Client: The target is an AraC family transcriptional regulator from Vibrio viridaestus, possibly just one domain: MRIGLSARQVSRIFKDTLGTSFGEWLRNYRISEAMILIAQGMSILEASLDVGYDSQTAFGKVFKRRVGITPVHYAAQFRKLTASSRQSD

My starting binder is: SEKEEKIEAALKKILKYAKQLKKLEEKKQKPIAKLLKKLKELDEGKESKEEIKEEAKKIVEEWEEINKKMKDLLNKIEKLMKKLEELEEQ

Predicted starting complex, target first:
């Protein structure tokens, strides 16, 4: 019991202020960070690792749930902007 | 006690920073929603690619600035949580 009291108090602070557990809030923050990185040209794999995901499957599920589209679809939209301006079609 | 005072001070700072995180998260909602709407408009062909590209760049820059402030707060919270663990181990 000696190391649990402050952790419980901190957990309560996050629930009362952020409205969710700290872990859930942090997952949403990490998704928003990954969106920025991908928009700036980082690969999906690199962005997922940079924001702390060990598994692309887990990252992809959370990303789609929070964002509404897959990371692949999201990244492809930015590639469309770059590729179209270079090919002069 | 001095230990209890340090614990209370750290908890108060964590609360302060958590409240600031909440305000920044609320501020972030509009840029995210606007970006996703613009990307949908690109798929539907409603706006020029050049206009969408420039606007997306501005949205991402605003969003990045907010996330940098959030990261600074998270680092401060993390240090305080470690301090609390060390105080309880004494």
């Amino acid at each position: 019991m000696r190391i649990g009291l402050s952790a419980r108090q901190v957990s309560r602070i996050f629930k009362d202020t952020l409205g969710t557990s700290f872990g859930e809030w942090l997952r949403n923050y990490r998704i928003s960070e990954a969106m920025i990185l991908i928009a700036q040209g980082m690969s999906i794999l690199e962005a997922s690792l940079d924001v702390g995901y060990d598994s692309q499957t887990a990252f992809g599920k959370v990303f789609k749930r929070r964002v509404g589209i897959t990371p692949v679809h999201y990244a492809a939209q930015f590639r469309k902007l770059t590729a179209s301006s270079r090919q002069s079609d | 006690s001095e230990k209890e005072e340090k614990i209370e001070a750290a908890l108060k700072k964590i609360l302060k920073y958590a409240k600031q995180l909440k305000k920044l998260e609320e501020k972030k909602q509009k840029p995210i929603a606007k970006l996703l709407k613009k990307l949908k408009e690109l798929d539907e062909g409603k706006e020029s690619k050049e206009e969408i590209k420039e606007e997306a760049k501005k949205i991402v820059e605003e969003w990045e600035e907010i996330n940098k402030k959030m990261k600074d707060l998270l680092n401060k919270i993390e240090k305080l949580m470690k301090k609390l663990e060390e105080l309880e181990e004494q």

Where do they meet?

Consultant: The binder's two helices lie across a largely helical surface, from target I13 and F14, past W25, Y29 and I36, to F78 and L81. All structures and binding effects here are predictions, with no binder made or tested.

Client: The starting design is the current lead until something beats it. Does replacing binder E with W at position 89 tend to improve or spoil binding?

Consultant: Neither, it seems from the prediction. At this end of helix 2, neither side chain holds a steady target contact.

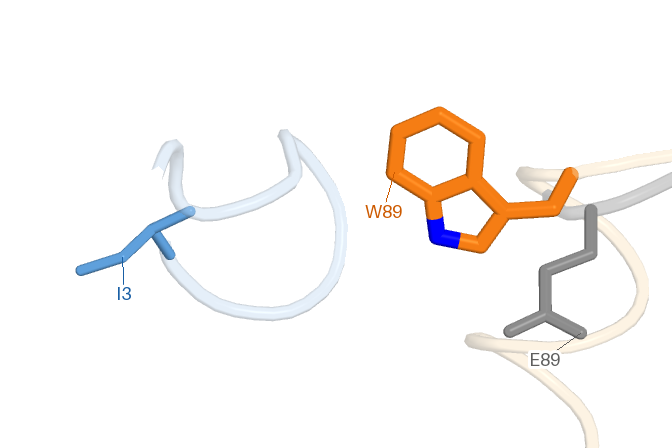
E to W at position 89 near target I3, with the old side chain gray, the new one orange and target residues blue. Here and below, any dashes link polar atoms that lie close in one sampled model; the text goes by what most predictions agree on, which may be fewer bonds.

Client: What is the impact of K to L at position 49 with E to K at position 64?

Consultant: Predicted binding strength is essentially unaffected. L49 keeps target S84 but loses L81, while K64 keeps target I36 but loses the hydrogen bond to Q40. Those lost contacts look dispensable.

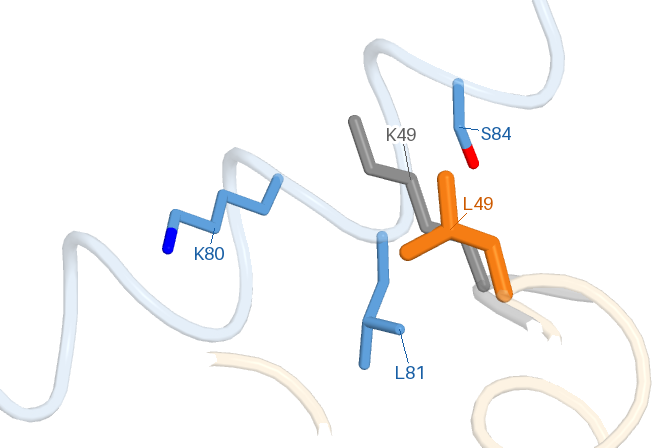
K to L at position 49, beside target K80, L81 and S84.

Client: Would a variant with D to W at position 43 and L to E at position 74 bind weaker or stronger?

Consultant: Much weaker, the prediction says. D43 hydrogen-bonds to target H73 and Q77 and forms a salt bridge with K80, whereas W43 only grazes Q77. L74 nestles against target F22, W25, L26 and Y29, whereas E74 retains just L26. Binder L35 and I52 lose contacts too. Dismantling a polar network and putting charge into a hydrophobic patch could each be costly, but their shares can't be separated.

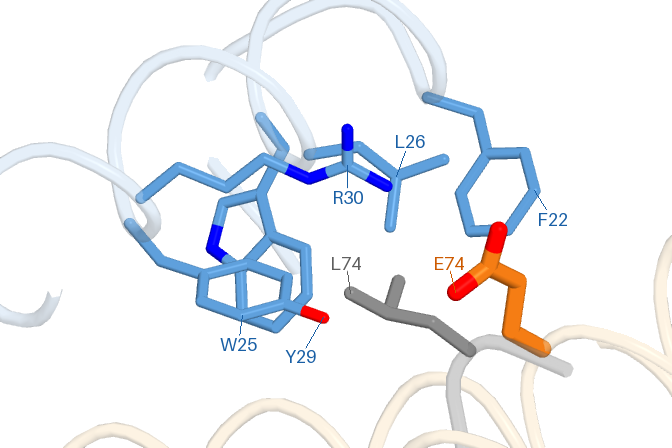
L to E at position 74, beside target F22, W25, L26 and Y29.

Client: If the current lead acquires L to I at position 15 and K to Y at position 49, which way does binding move?

Consultant: Probably nowhere, as modelled. I15 rests on target I13 just as leucine does, and Y49 keeps S84 but loses L81. Binder A18 and K19 pick up target T17, without evident benefit.

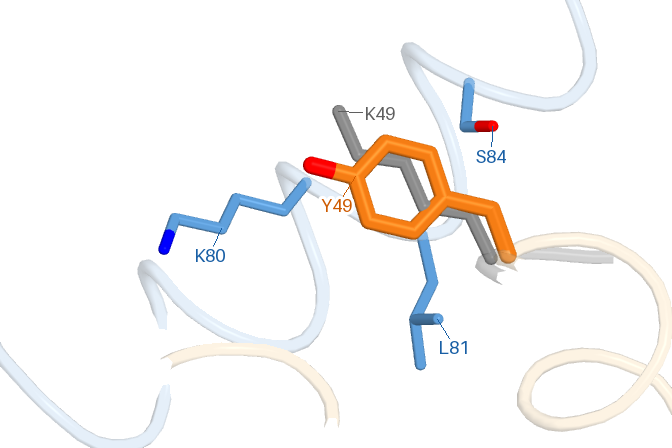
K to Y at position 49, beside target K80, L81 and S84.

Client: Do A to I at position 18 and W to Y at position 63 help or hurt?

Consultant: Together they are predicted to do neither. I18 reaches beyond target F14 to I13, T17 and L18. Y63 keeps target M35 and I36 and adds a hydrogen bond to S32. However, binder I14 loses target F14, and binder K28 sits near the like-charged target R66, so gains and losses may cancel.

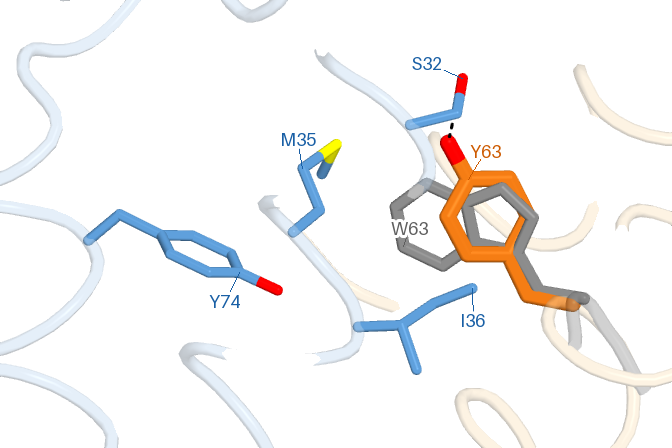
W to Y at position 63, beside target S32, M35 and I36.

Client: What is the effect of V to I at position 60 with L to I at position 74?

Consultant: Predicted binding strength increases, and this variant becomes the current lead. I60 touches target A39 and Q40, as valine does. I74 keeps target W25, L26 and Y29 but loses F22 in this model, and binder A18 gains target T17. Both positions stay hydrophobic, but the contacts don't explain the gain or assign it to either replacement.

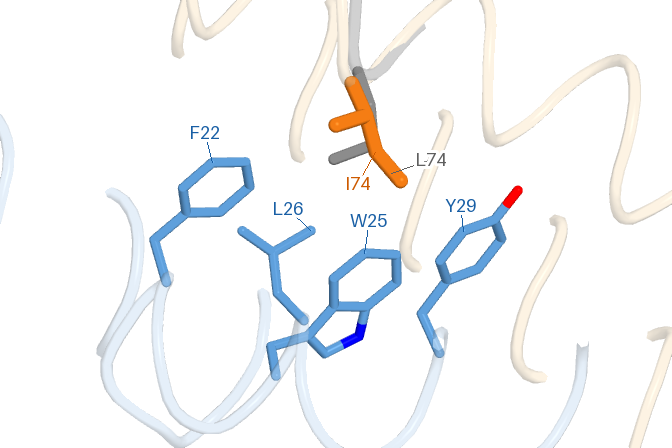
L to I at position 74, beside target F22, W25, L26 and Y29.

Client: Is E to T at position 88 weaker or stronger than that new lead?

Consultant: Roughly equal, by prediction. The shorter threonine trades a hydrogen bond with target S6 for contact with I3, suggesting that this peripheral bond matters little.

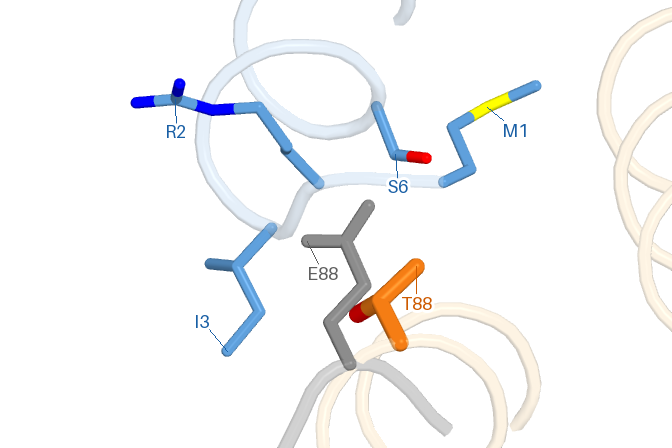
E to T at position 88, near target I3 and S6.

Client: Where would binding go with W to M at position 63?

Consultant: Upward, the prediction suggests, so M63 joins I60 and I74 in the current lead. Methionine keeps target M35 and I36 while giving up S32. Binder K28 now lies against target S32, binder L35 reaches target Y74, and binder L39 gains a backbone hydrogen bond to target Q77. A slim, flexible side chain may let the helices settle better than an aromatic ring does.

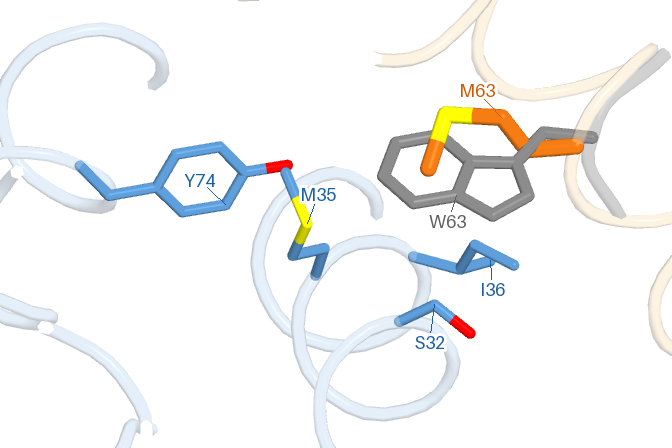
W to M at position 63, beside target S32, M35, I36 and Y74.

Client: Does Q to N at position 29 improve or spoil binding?

Consultant: Neither is expected. Both amides lack a steady target contact, and binder N67 loses its hydrogen bond to target E33 at no apparent cost.

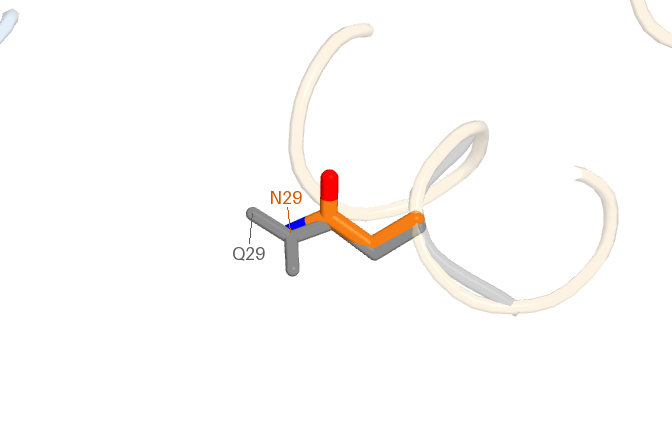
Q to N at position 29, with no target residue close enough to draw.

Client: What does M to Q at position 70 do?

Consultant: Computed binding strength hardly changes. Methionine touches target W25 and Y29, glutamine only Y29, and binder E25 also loses target W25. A polar side chain of similar length seems acceptable here.

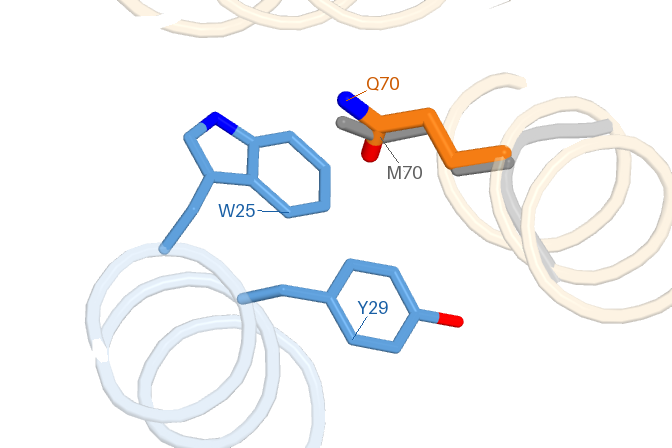
M to Q at position 70, beside target W25 and Y29.

Client: Would E to R at position 78 bind weaker or stronger?

Consultant: Probably neither, as computed. Arginine loses glutamate's contact with target F22 and brings positive charge near target R30. That looks unfavorable, but the contacts don't explain why it is tolerated.

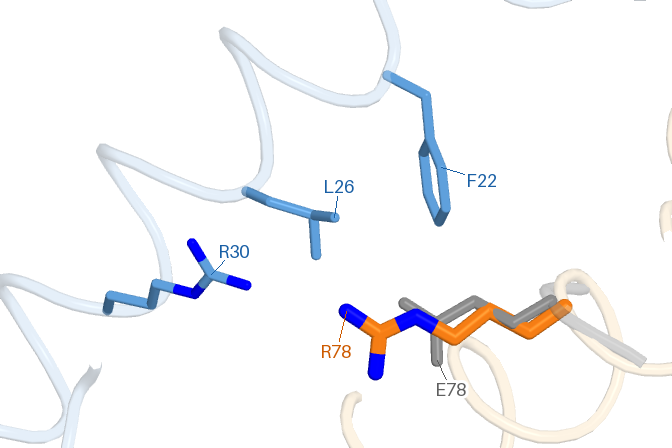
E to R at position 78, near target F22 and R30.

Client: Suppose the current lead takes E to D at position 88. Which way does binding move?

Consultant: It stays flat in the prediction. The shorter acid still hydrogen-bonds to target S6, though it loses the packing and the bond to that residue's backbone. As with threonine, this position seems forgiving.

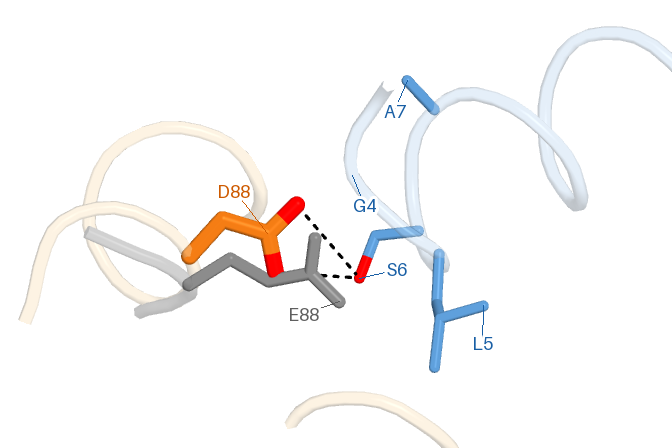
E to D at position 88, beside target S6.

Client: Is E to A at position 85 helpful or harmful?

Consultant: Neither, according to the model. Alanine suits a helix, but neither it nor glutamate steadily engages the target here.

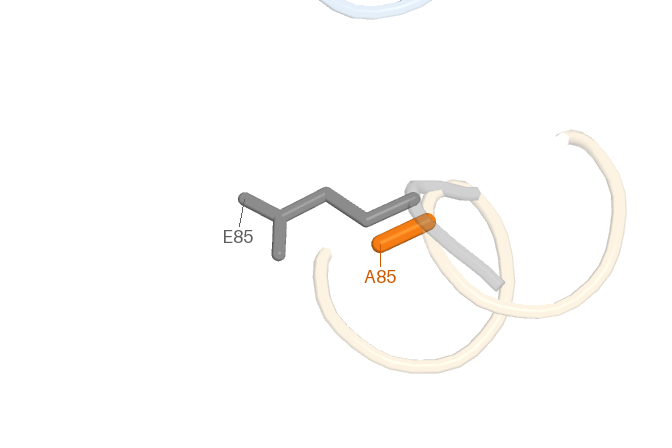
E to A at position 85, with no target residue nearby.

Client: And the impact of N to D at position 75?

Consultant: Binding is predicted to be about the same. The replacement adds negative charge on helix 2, where neither residue has a steady target partner.

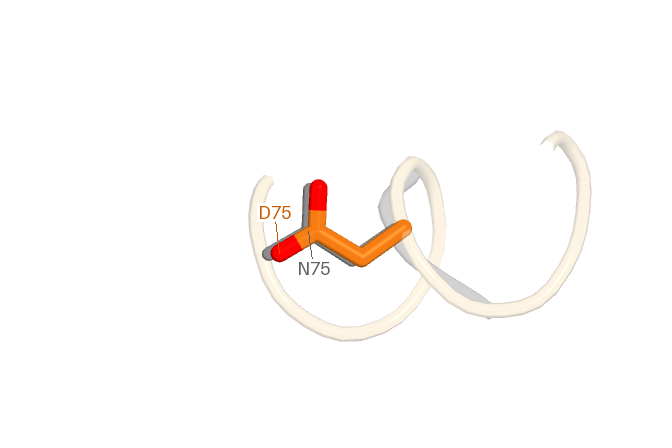
N to D at position 75, with no target residue in close range.

Client: Would L to F at position 39 with M to Q at position 70 be weaker or stronger?

Consultant: Roughly equal is the prediction. F39 keeps target Y74, Q77 and F78 and adds I69, but loses the backbone hydrogen bond to Q77. Q70 again keeps only target Y29. Binder E25 gains a salt bridge to target R66, while binder D43 and E64 lose hydrogen bonds to target H73 and Q40. The ring appears to fit without offering an advantage.

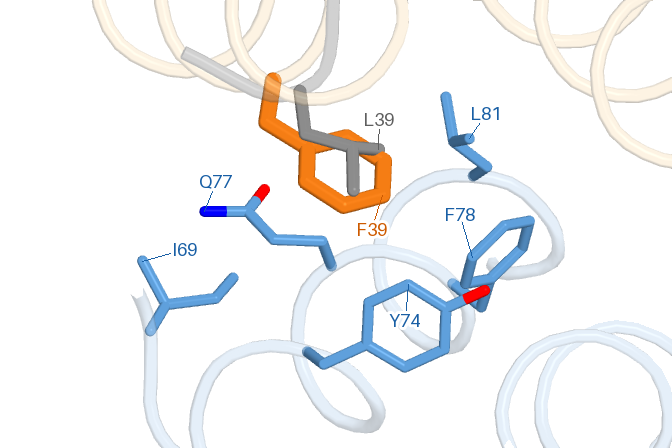
L to F at position 39, among target I69, Y74, Q77 and F78.

Client: Which direction does K to R at position 12 take binding?

Consultant: It is expected to stay level. The positive charge is preserved, and neither side chain makes lasting contact with the target.

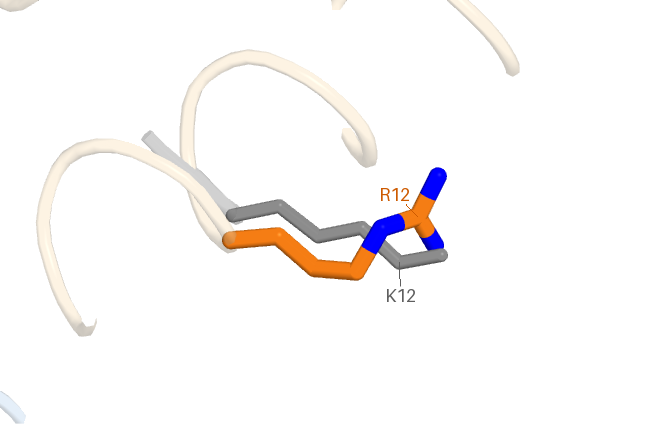
K to R at position 12, with no target residue near enough to show.

Client: Does K to Q at position 37 improve or spoil things?

Consultant: It seems to do neither in the model. This removes a charge from helix 1, at a position with no steady target contact before or after.

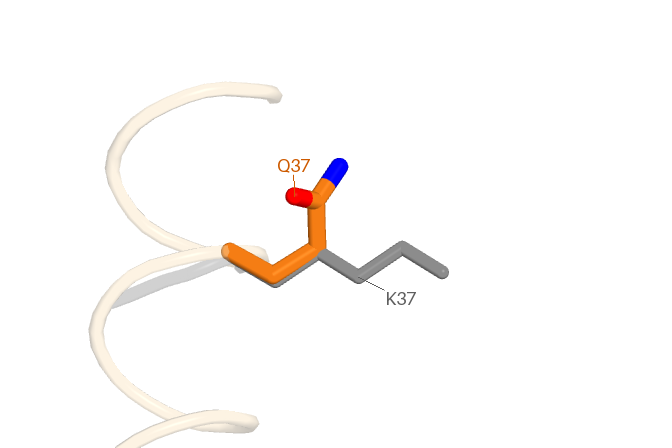
K to Q at position 37, with no target residue close by.

Client: What is the impact of I to V at position 60 with I to L at position 74?

Consultant: Predicted binding strength is about unchanged. V60 keeps target A39 and F78 and adds I36. L74 touches target F22, W25, L26 and Y29, as I74 does in the current lead. This undoes the earlier favorable pair, so its benefit may be less important once M63 is present.

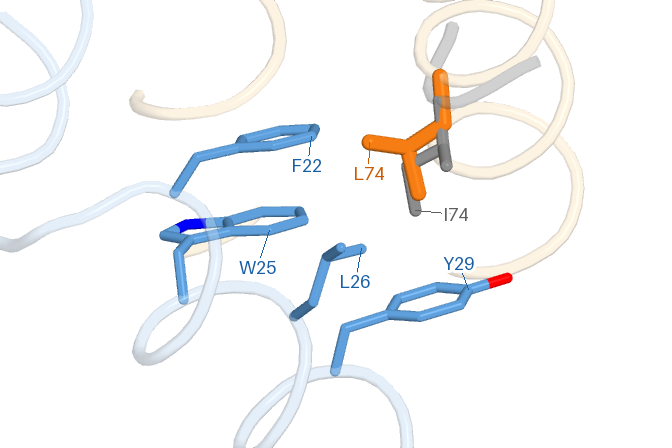
I to L at position 74, beside target F22, W25, L26 and Y29.

Client: Would M to E at position 81 bind weaker or stronger?

Consultant: Probably neither, by prediction. Glutamate keeps target V10 and F14 but loses F22. Its methylene groups may supply enough packing while the charge points toward water.

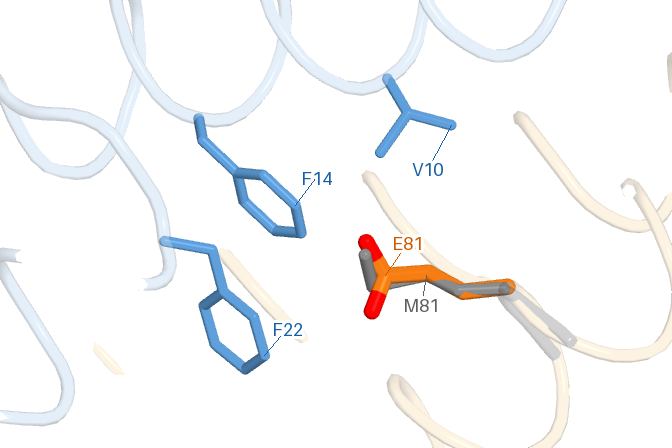
M to E at position 81, beside target V10, F14 and F22.

Client: Which design comes out best overall?

Consultant: The one with V to I at position 60, W to M at position 63 and L to I at position 74. Its modelled interface is confident, and it is predicted to bind far better than the start: SEKEEKIEAALKKILKYAKQLKKLEEKKQKPIAKLLKKLKELDEGKESKEEIKEEAKKIIEEMEEINKKMKDLINKIEKLMKKLEELEEQ

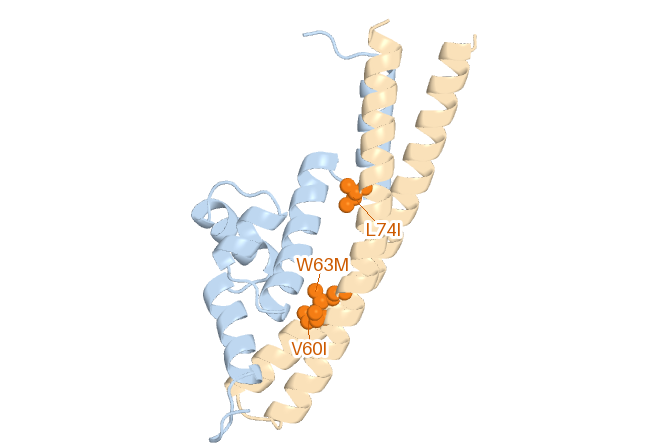
The final complex, with the target pale blue, the binder pale orange and side chains that differ from the start as orange spheres.

Client: So what does this target want from a binder?

Consultant: The predictions favor a long hydrophobic face with polar anchors. On helix 2, that means flexible methionine over tryptophan at 63, against target M35 and I36. It also means isoleucine or valine at 60, by target A39 and F78, and isoleucine or leucine at 74, against target F22, W25, L26 and Y29.

On helix 1, hydrophobic residues at 11, 14 and 15 cover target I13, and leucine or phenylalanine at 39 meets target Y74 and F78. Binder D43 links to target H73, Q77 and K80, and binder N67 to target S32, though neither is varied alone.

Avoid combining a bulky aromatic at 43 with an acid at 74, the one large predicted loss. Positions 49, 70, 81 and 88 tolerate the replacements tried, and extra contacts or changes away from the interface need not bring any predicted gain.